The target is a YagK/YfjJ domain-containing protein from Psychrobacter.

Target sequence: MREVTYNERILLGDRWLPIYTKGLNGKVYGCYVEPLRALERQMTAMVSHHANVLMIRVDVHVKECEGTFDNKLMTDFMHELRKGIKKAHGVKRIGYFWVREIETVKHQHYHLLIMVDADKVNTPKGIFIECEKISRRTYELAKPSLPPNPYVKVKRGDSETFDRMFFRASYLTKKRGKNRKGKYANNYGSSNIALNEKKHITPTSRTFISGIEYLKQVEAEAKKKKIA

Starting minibinder: MKKSKKLSKEERIEEIKDLIEILKEINEELKAIQKLKDRVVREHGGDSKEAKFLQFMLDDLISEREYYKKVLQEVIEEM

This is the structural model for those sequences.
């Protein structure tokens, strides 16, 4: 994860996508480019295979002082998770993206995005149960956590929902907290699902907007609905 | 991960300053996004797509704040 962008947009998948490199507070965060590419590729691949994709945020915690220089804990976690989800829900295609947060060796933490066919798994609960099972049987892991609003459903061709989810997830790729002071392993990982070129819908072209302008447009869109 | 050497008092103080500044930045962004969400909820209800999007943003910021609060607490306890 070497290249960092401070631009509020990135060219991926033949279109410009807004990214969260700058907050409403005026702070410039910077985002790693390689994780952004991986995130876009896997989100796009998943919606190319399924008309409706359930995208779930889970946080995976390493117990205090059990941190590692590599990502074997997360690699093994994902291997076991895919097996568990397949067995429990009959789902073979599982997209994922994760970033590692590690400010000190005592506090290692992973932000995980899991993507599955929403027609087969329509809520995060079953997926989170599988995460809990793996964590309970893994000495180094603490109990995983689920944000209060942990999921979104992204329909194929729904560029607006896709872009909102991508913008939100781009915050996870920010430079802060990602092994900046040490020689650790890569701070992200993803599935490698290939695009379904036959069913892929080219995203709707949009006028480029910056990340800050994107957040402000959310307010403007809400006002527009009120008037209409 | 290899456990790092114990930090000097001066290094711990500098790390504490950095962590406090990070938490301040996160809290400022949380305030700004919460204010935007409150306006959207007032105008269009909490079930709107816009309100839900802003809540997703808040959730990730809150998760990050809790992470850095934990790190700060540990650095202080080691002093």
């Amino acid at each position: 994860m070497r290249e960092v962008t401070y631009n509020e947009r990135i060219l991926l998948g033949d279109r410009w996508l807004p990214i969260y490199t700058k907050g409403l507070n005026g702070k410039v965060y910077g985002c790693y480019v390689e994780p952004l590419r991986a995130l876009e590729r896997q989100m796009t691949a998943m919606v190319s295979h399924h008309a409706n994709v359930l995208m779930i945020r889970v946080d995976v915690h390493v117990k205090e002082c059990e941190g590692t220089f590599d990502n074997k804990l997360m690699t093994d976690f994902m291997h076991e998770l895919r097996k568990g989800i397949k067995k429990a829900h009959g789902v073979k295609r599982i997209g994922y993206f994760w970033v590692r947060e590690i400010e000190t060796v005592k506090h290692q933490h992973y932000h995980l995005l899991i993507m599955v066919d929403a027609d087969k798994v329509n809520t995060p609960k079953g997926i989170f149960i599988e995460c809990e099972k793996i964590s309970r049987r893994t000495y180094e892991l603490a109990k995983p956590s689920l944000p209060p609003n942990p999921y979104v459903k992204v329909k194929r061709g729904d560029s607006e929902t896709f872009d909102r989810m991508f913008f939100r997830a781009s915050y996870l790729t920010k430079k802060r907290g990602k092994n900046r002071k040490g020689k650790y392993a890569n701070n992200y990982g993803s599935s490698n699902i290939a695009l379904n070129e036959k069913k892929h819908i080219t995203p709707t072209s949009r006028t480029f907007i910056s990340g800050i302008e994107y957040l402000k447009q959310v307010e403007a869109e809400a006002k527009k609905k009120k008037i209409a | 991960m290899k456990k790092s050497k114990k930090l000097s008092k001066e290094e711990r103080i500098e790390e504490i300053k950095d962590l406090i500044e990070i938490l301040k930045e996160i809290n400022e962004e949380l305030k700004a996004i919460q204010k935007l969400k409150d306006r959207v909820v007032r105008e269009h209800g909490g079930d709107s797509k816009e309100a839900k999007f802003l809540q997703f943003m808040l959730d990730d910021l809150i998760s990050e704040r809790e992470y850095y609060k934990k790190v700060l607490q540990e650095v202080i306890e080691e002093m």

Nothing here was measured: both the structures and the binding outcomes are predictions.

Step 1. The p.Glu28Ser, p.His44Leu, p.Glu74Asp variant will presumably bind on par with the starting design, which remains the parent sequence. Asp74 gains a salt bridge to target Lys106, and Ser28 settles against target Asn25. Leucine, however, cannot make the hydrogen bonds that His44 gave the target backbone at Ala222 and Lys223, so gains and losses may cancel.

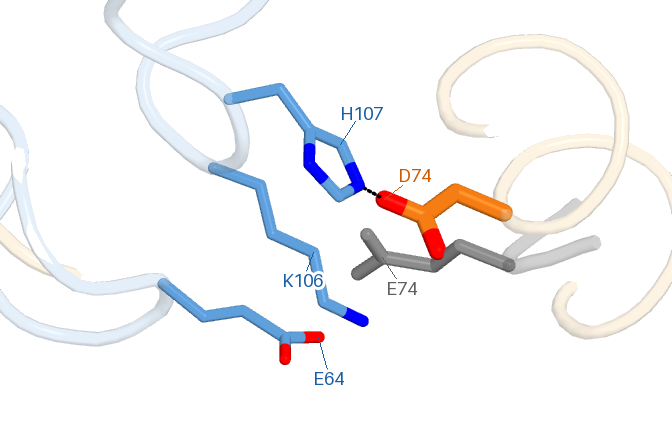
p.Glu74Asp beside target Glu64, Lys106 and His107, with the old side chain gray, the new one orange and target residues blue. Only one of the repeated predictions is pictured each time, with dashes for its possible hydrogen bonds; the text counts only contacts that most of the models share.

Step 2. The p.Met1Ile, p.Ala32Tyr variant is one to drop, as it is predicted to bind worse. Met1 had no steady partner, while Ala32 in helix 1 rested against target Leu24. Tyrosine may be too bulky there, but the variant has no reliable pose to confirm that.

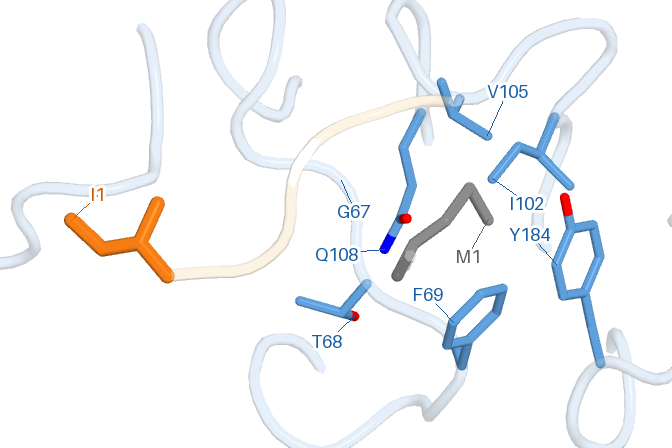
p.Met1Ile laid onto the earlier pose, near target Ile102, Val105 and Gln108.

Step 3. Once p.Arg39Lys, p.Lys49Met and p.Leu61Val are introduced, predicted binding weakens, so the parent sequence stays. Lys39 keeps the salt bridge to target Glu219 but lies near the like-charged target Lys223. Met49 leans on target Arg164, which loses its bridge to binder Glu50, and Val61 still meets target Tyr171. The electrostatic changes could explain the loss.

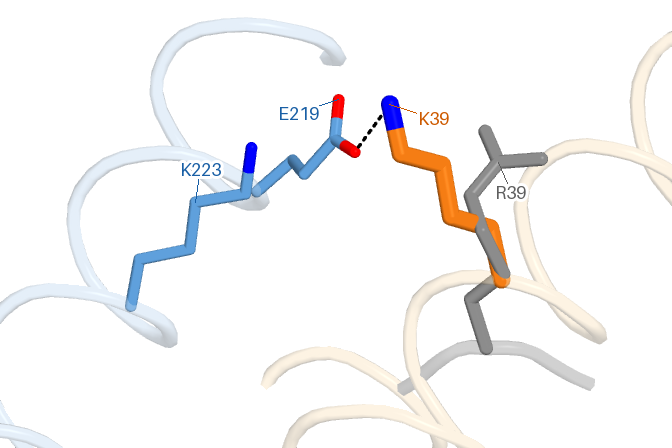
p.Arg39Lys with target Glu219 and Lys223.

Step 4. The modelled complex with the p.Tyr68Glu, p.Glu74Leu variant is about as tight as that of the parent sequence, which is retained. In helix 2, Leu74 removes a charge near target Glu64 but gives up a hydrogen bond to target His107. Glu68 bridges to target Arg176 while sitting beside the target's acidic Glu101 and Glu103. Each looks like a trade.

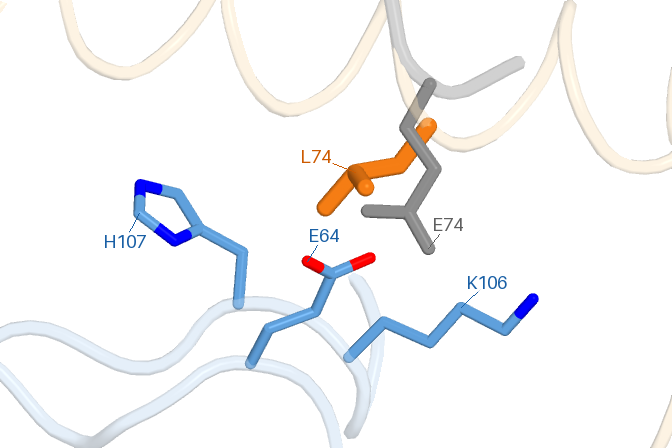
p.Glu74Leu with target Glu64, Lys106 and His107.

Step 5. The binder bearing p.Ala32Val and p.Leu54Lys is predicted to engage the target far less tightly, and is discarded. The old residues made nonpolar contacts with target Leu24 and Val218, respectively. A charge against that valine could be costly, as could a branched residue at position 32, but no dependable pose emerges.

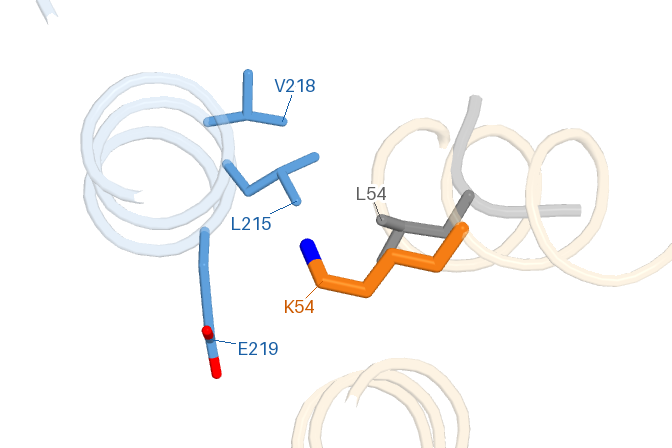
p.Leu54Lys with target Leu215, Val218 and Glu219.

Step 6. The p.Glu15His variant is expected to bind much like the parent sequence and is not kept. Glu15 only grazed target Thr104, whereas histidine hydrogen-bonds to target Glu103. An added hydrogen bond need not help, perhaps because both partners must give up water to form it.

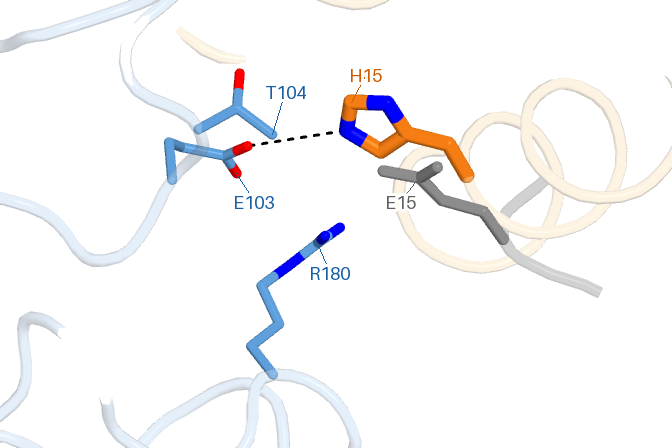
p.Glu15His with target Glu103, Thr104 and Arg180.

Step 7. The p.Glu25Thr, p.Leu54Ile variant is a keeper, with better predicted binding, and becomes the parent sequence. Thr25 gives up salt bridges to target Lys27 and Arg176, but still lies against Lys27 and adds target Tyr29. Ile54 leaves target Val218 and merely brushes Leu215. Farther along, binder Leu7 and Glu15 pick up the target's Thr104–Val105 stretch, so the benefit may come from a shift in overall fit.

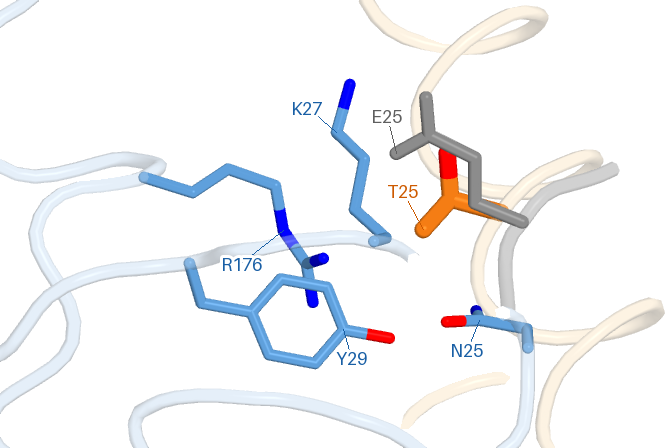
p.Glu25Thr with target Asn25, Lys27, Tyr29 and Arg176.

Step 8. With p.Met1Gly and p.Glu28Ile introduced, the design becomes a weaker predicted binder and is set aside. Ile28 makes fuller contact with target Asn25, but Gly1 loses a faint touch on target Cys65, and binder Glu15 loses its backbone partner at target Val105. A looser N-terminal region is one possible cause.

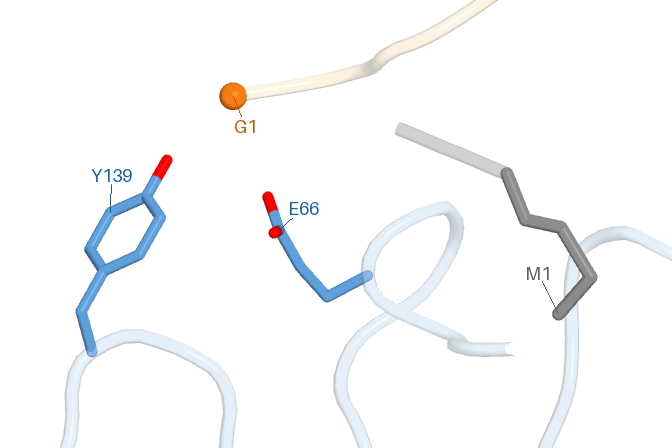
p.Met1Gly near target Glu66 and Tyr139, with the old binder laid onto the new pose.

Step 9. The complex with the p.Leu36Tyr, p.Glu50Thr variant is computed to be far less tight, so neither substitution survives. Leu36 lay against Leu215 and Glu219 on the target's C-terminal helix, whereas tyrosine meets target Leu24 instead. Thr50 loses the contact with target Val218. Both changes plausibly loosen the hold on that helix.

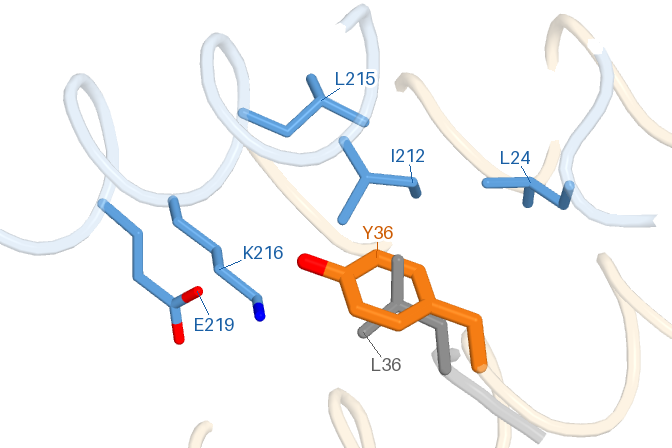
p.Leu36Tyr with target Leu24, Leu215 and Glu219.

Step 10. The binder bearing p.Glu43Gln and p.Val71Asn engages the target less tightly in the prediction, and is rejected. Position 43 touches target Ala222 either way. Val71 sat against target His107, which asparagine hardly reaches, so the lost nonpolar contact is the likelier cause, though it is not tested alone.

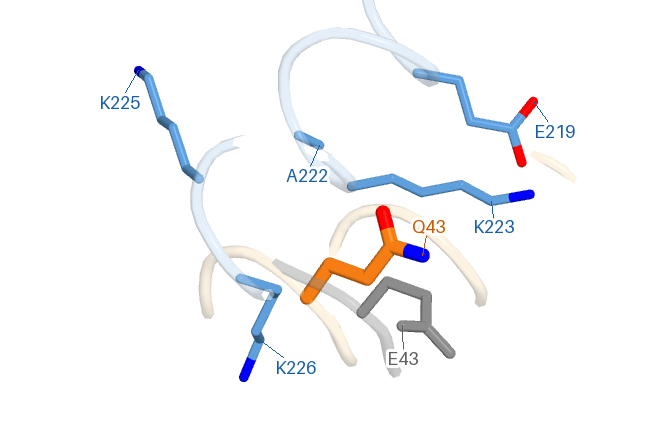
p.Glu43Gln with target Glu219, Ala222, Lys223 and Lys226.

Step 11. The p.Lys49Ser variant is expected to bind more strongly than the parent sequence, and replaces it. Lysine formed a salt bridge with target Glu160, while serine only skims target Arg164. Binder Glu74 also gains contact with target His107. Removing a positive charge near Arg164 might help, but the contacts do not clearly explain the gain.

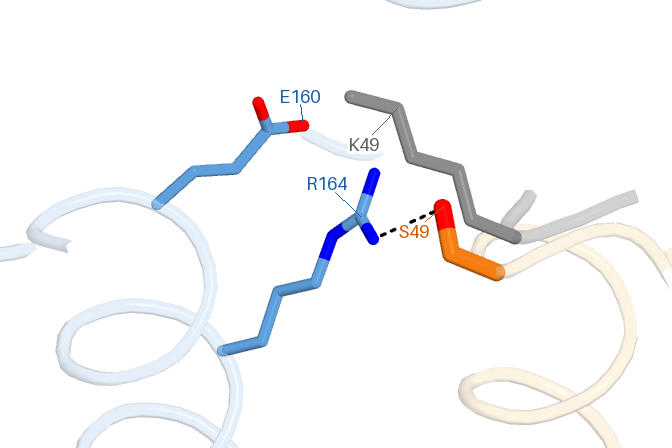
p.Lys49Ser with target Glu160 and Arg164.

Step 12. The p.Ser4Trp variant gets dropped for worse predicted binding. In the binder's N-terminal loop, serine scarcely reached target Glu66, and tryptophan now covers target Cys65 and Lys106. Meanwhile binder Glu15 loses its hydrogen bond to target Val105, and binder Glu74 its packing against target His107. The large ring may displace more than it contributes.

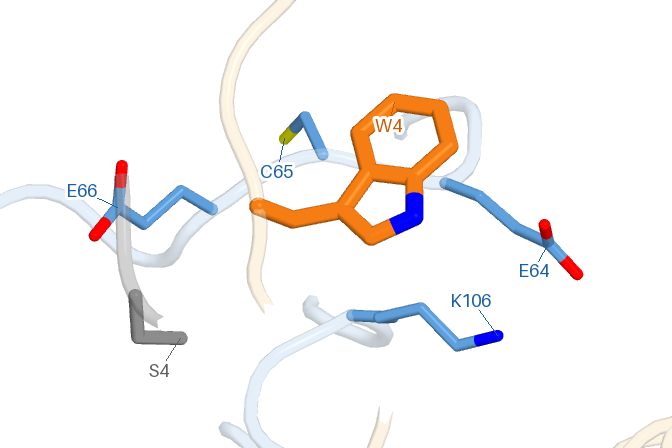
p.Ser4Trp near target Cys65, Glu66 and Lys106, with the old binder laid onto the new pose.

Step 13. Once p.Phe56Met and p.Tyr67Trp are in, the design becomes a tighter predicted binder, and both carry forward. Tyr67 touched only target His109; tryptophan hydrogen-bonds to it and also spreads over target Glu103 and His107. Met56 exchanges target Val152 and Met165 for Asn149 and adds a backbone hydrogen bond with target Arg168. Either substitution could be responsible.

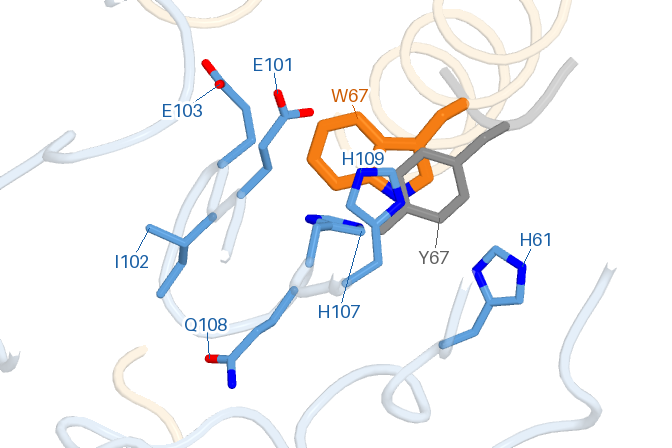
p.Tyr67Trp with target Glu103, His107 and His109.

Step 14. The modelled complex with the p.Asp18Gly, p.Leu61Phe, p.Trp67Arg variant is tighter, making this the parent sequence. Arg67 keeps the hydrogen bond to target His109 and adds a salt bridge to target Glu103 and a hydrogen bond to the target's Gln108 backbone. A cation seems well suited to this acidic patch. Phe61 keeps target Tyr171 and also reaches Tyr20, while position 18 has no steady contact before or after. The individual contributions are not separated.

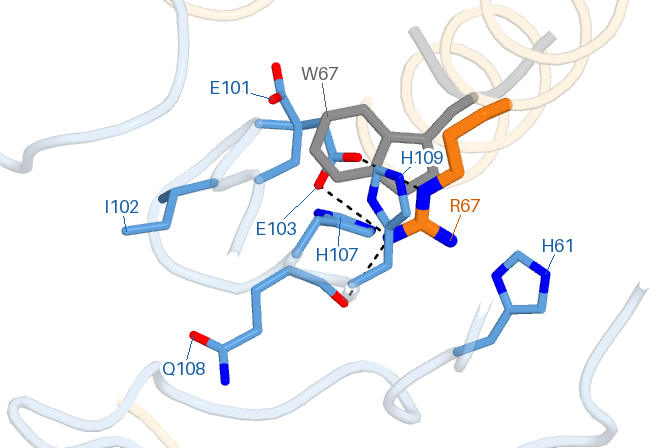
p.Trp67Arg with target Glu101, Glu103, Gln108 and His109.

Step 15. The binder bearing p.Met1Phe and p.Glu74Asp is predicted to hold the target about as tightly as the parent sequence, which stays. Phe1 makes lighter contact with target Cys65 than methionine did. Asp74 loses packing against target His107 but keeps the hydrogen bond and the charge near target Glu64, which may be why little changes.

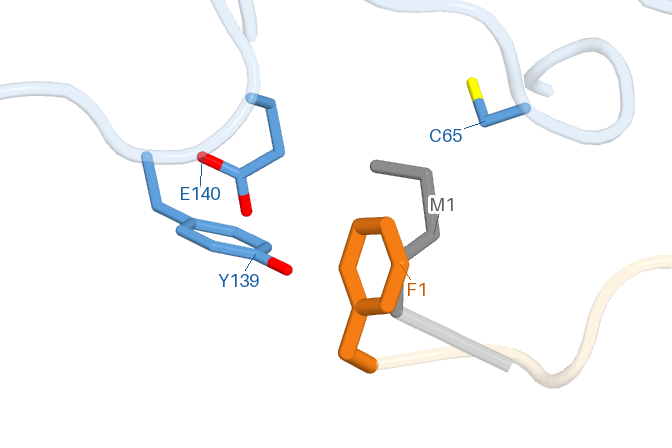
p.Met1Phe with target Cys65, Tyr139 and Glu140.

Step 16. The p.Glu29Gln, p.Val40Tyr variant is expected to show weaker binding and is not adopted. Glu29 hydrogen-bonded to the target's Tyr20, Asn25 and Tyr29 and to its backbone at Leu24 and Asn25. Glutamine, with a donor in place of one accepting oxygen, keeps only the Tyr20 and Leu24 bonds. Tyr40 also loses valine's contact with target Glu219, so both may contribute.

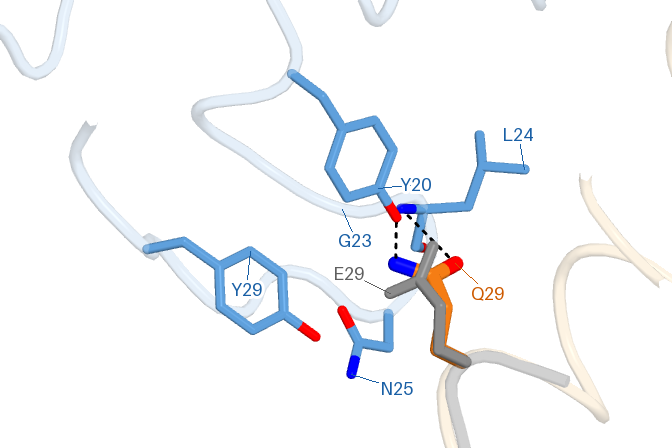
p.Glu29Gln with target Tyr20, Leu24, Asn25 and Tyr29.

The best design overall comes from step 14 and is predicted to bind far better than the start. Relative to that start, it carries p.Asp18Gly, p.Glu25Thr, p.Lys49Ser, p.Leu54Ile, p.Phe56Met, p.Leu61Phe and p.Tyr67Arg.

Final sequence: MKKSKKLSKEERIEEIKGLIEILKTINEELKAIQKLKDRVVREHGGDSSEAKFIQMMLDDFISERERYKKVLQEVIEEM

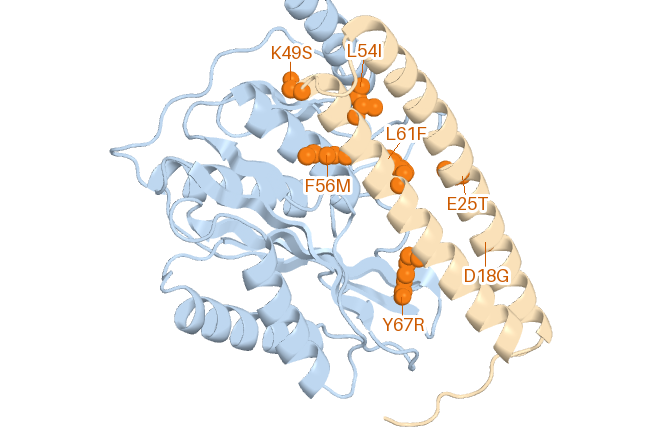
The final complex, with the target pale blue, the binder pale orange and the substituted side chains as orange spheres.

The predictions favor a binder with a nonpolar center: Phe53, Met57 and Phe61 against the target surface formed by Tyr20, Phe167, Tyr171 and Tyr214, with aliphatic Leu36 and Val40 along the target's C-terminal helix. Around it, they favor matched polar groups. Binder Glu29 accepts hydrogen bonds from the target's Tyr20–Tyr29 loop, binder Asp60 and Glu64 pair with target Arg168, Lys174 and Arg176, and binder Arg67 pairs with target Glu103. Positions 53, 57, 60 and 64 are never varied, so their roles rest on contacts alone. The only improvement isolated to one substitution is the small, neutral Ser49, which ends up hydrogen-bonded to target Arg164.

The predictions disfavor tryptophan at binder position 4. Less certainly, because these substitutions come in combinations, they also argue against enlarging Ala32, placing tyrosine at 36 or 40, putting lysine at 54, neutralizing Glu29 or making Val71 polar.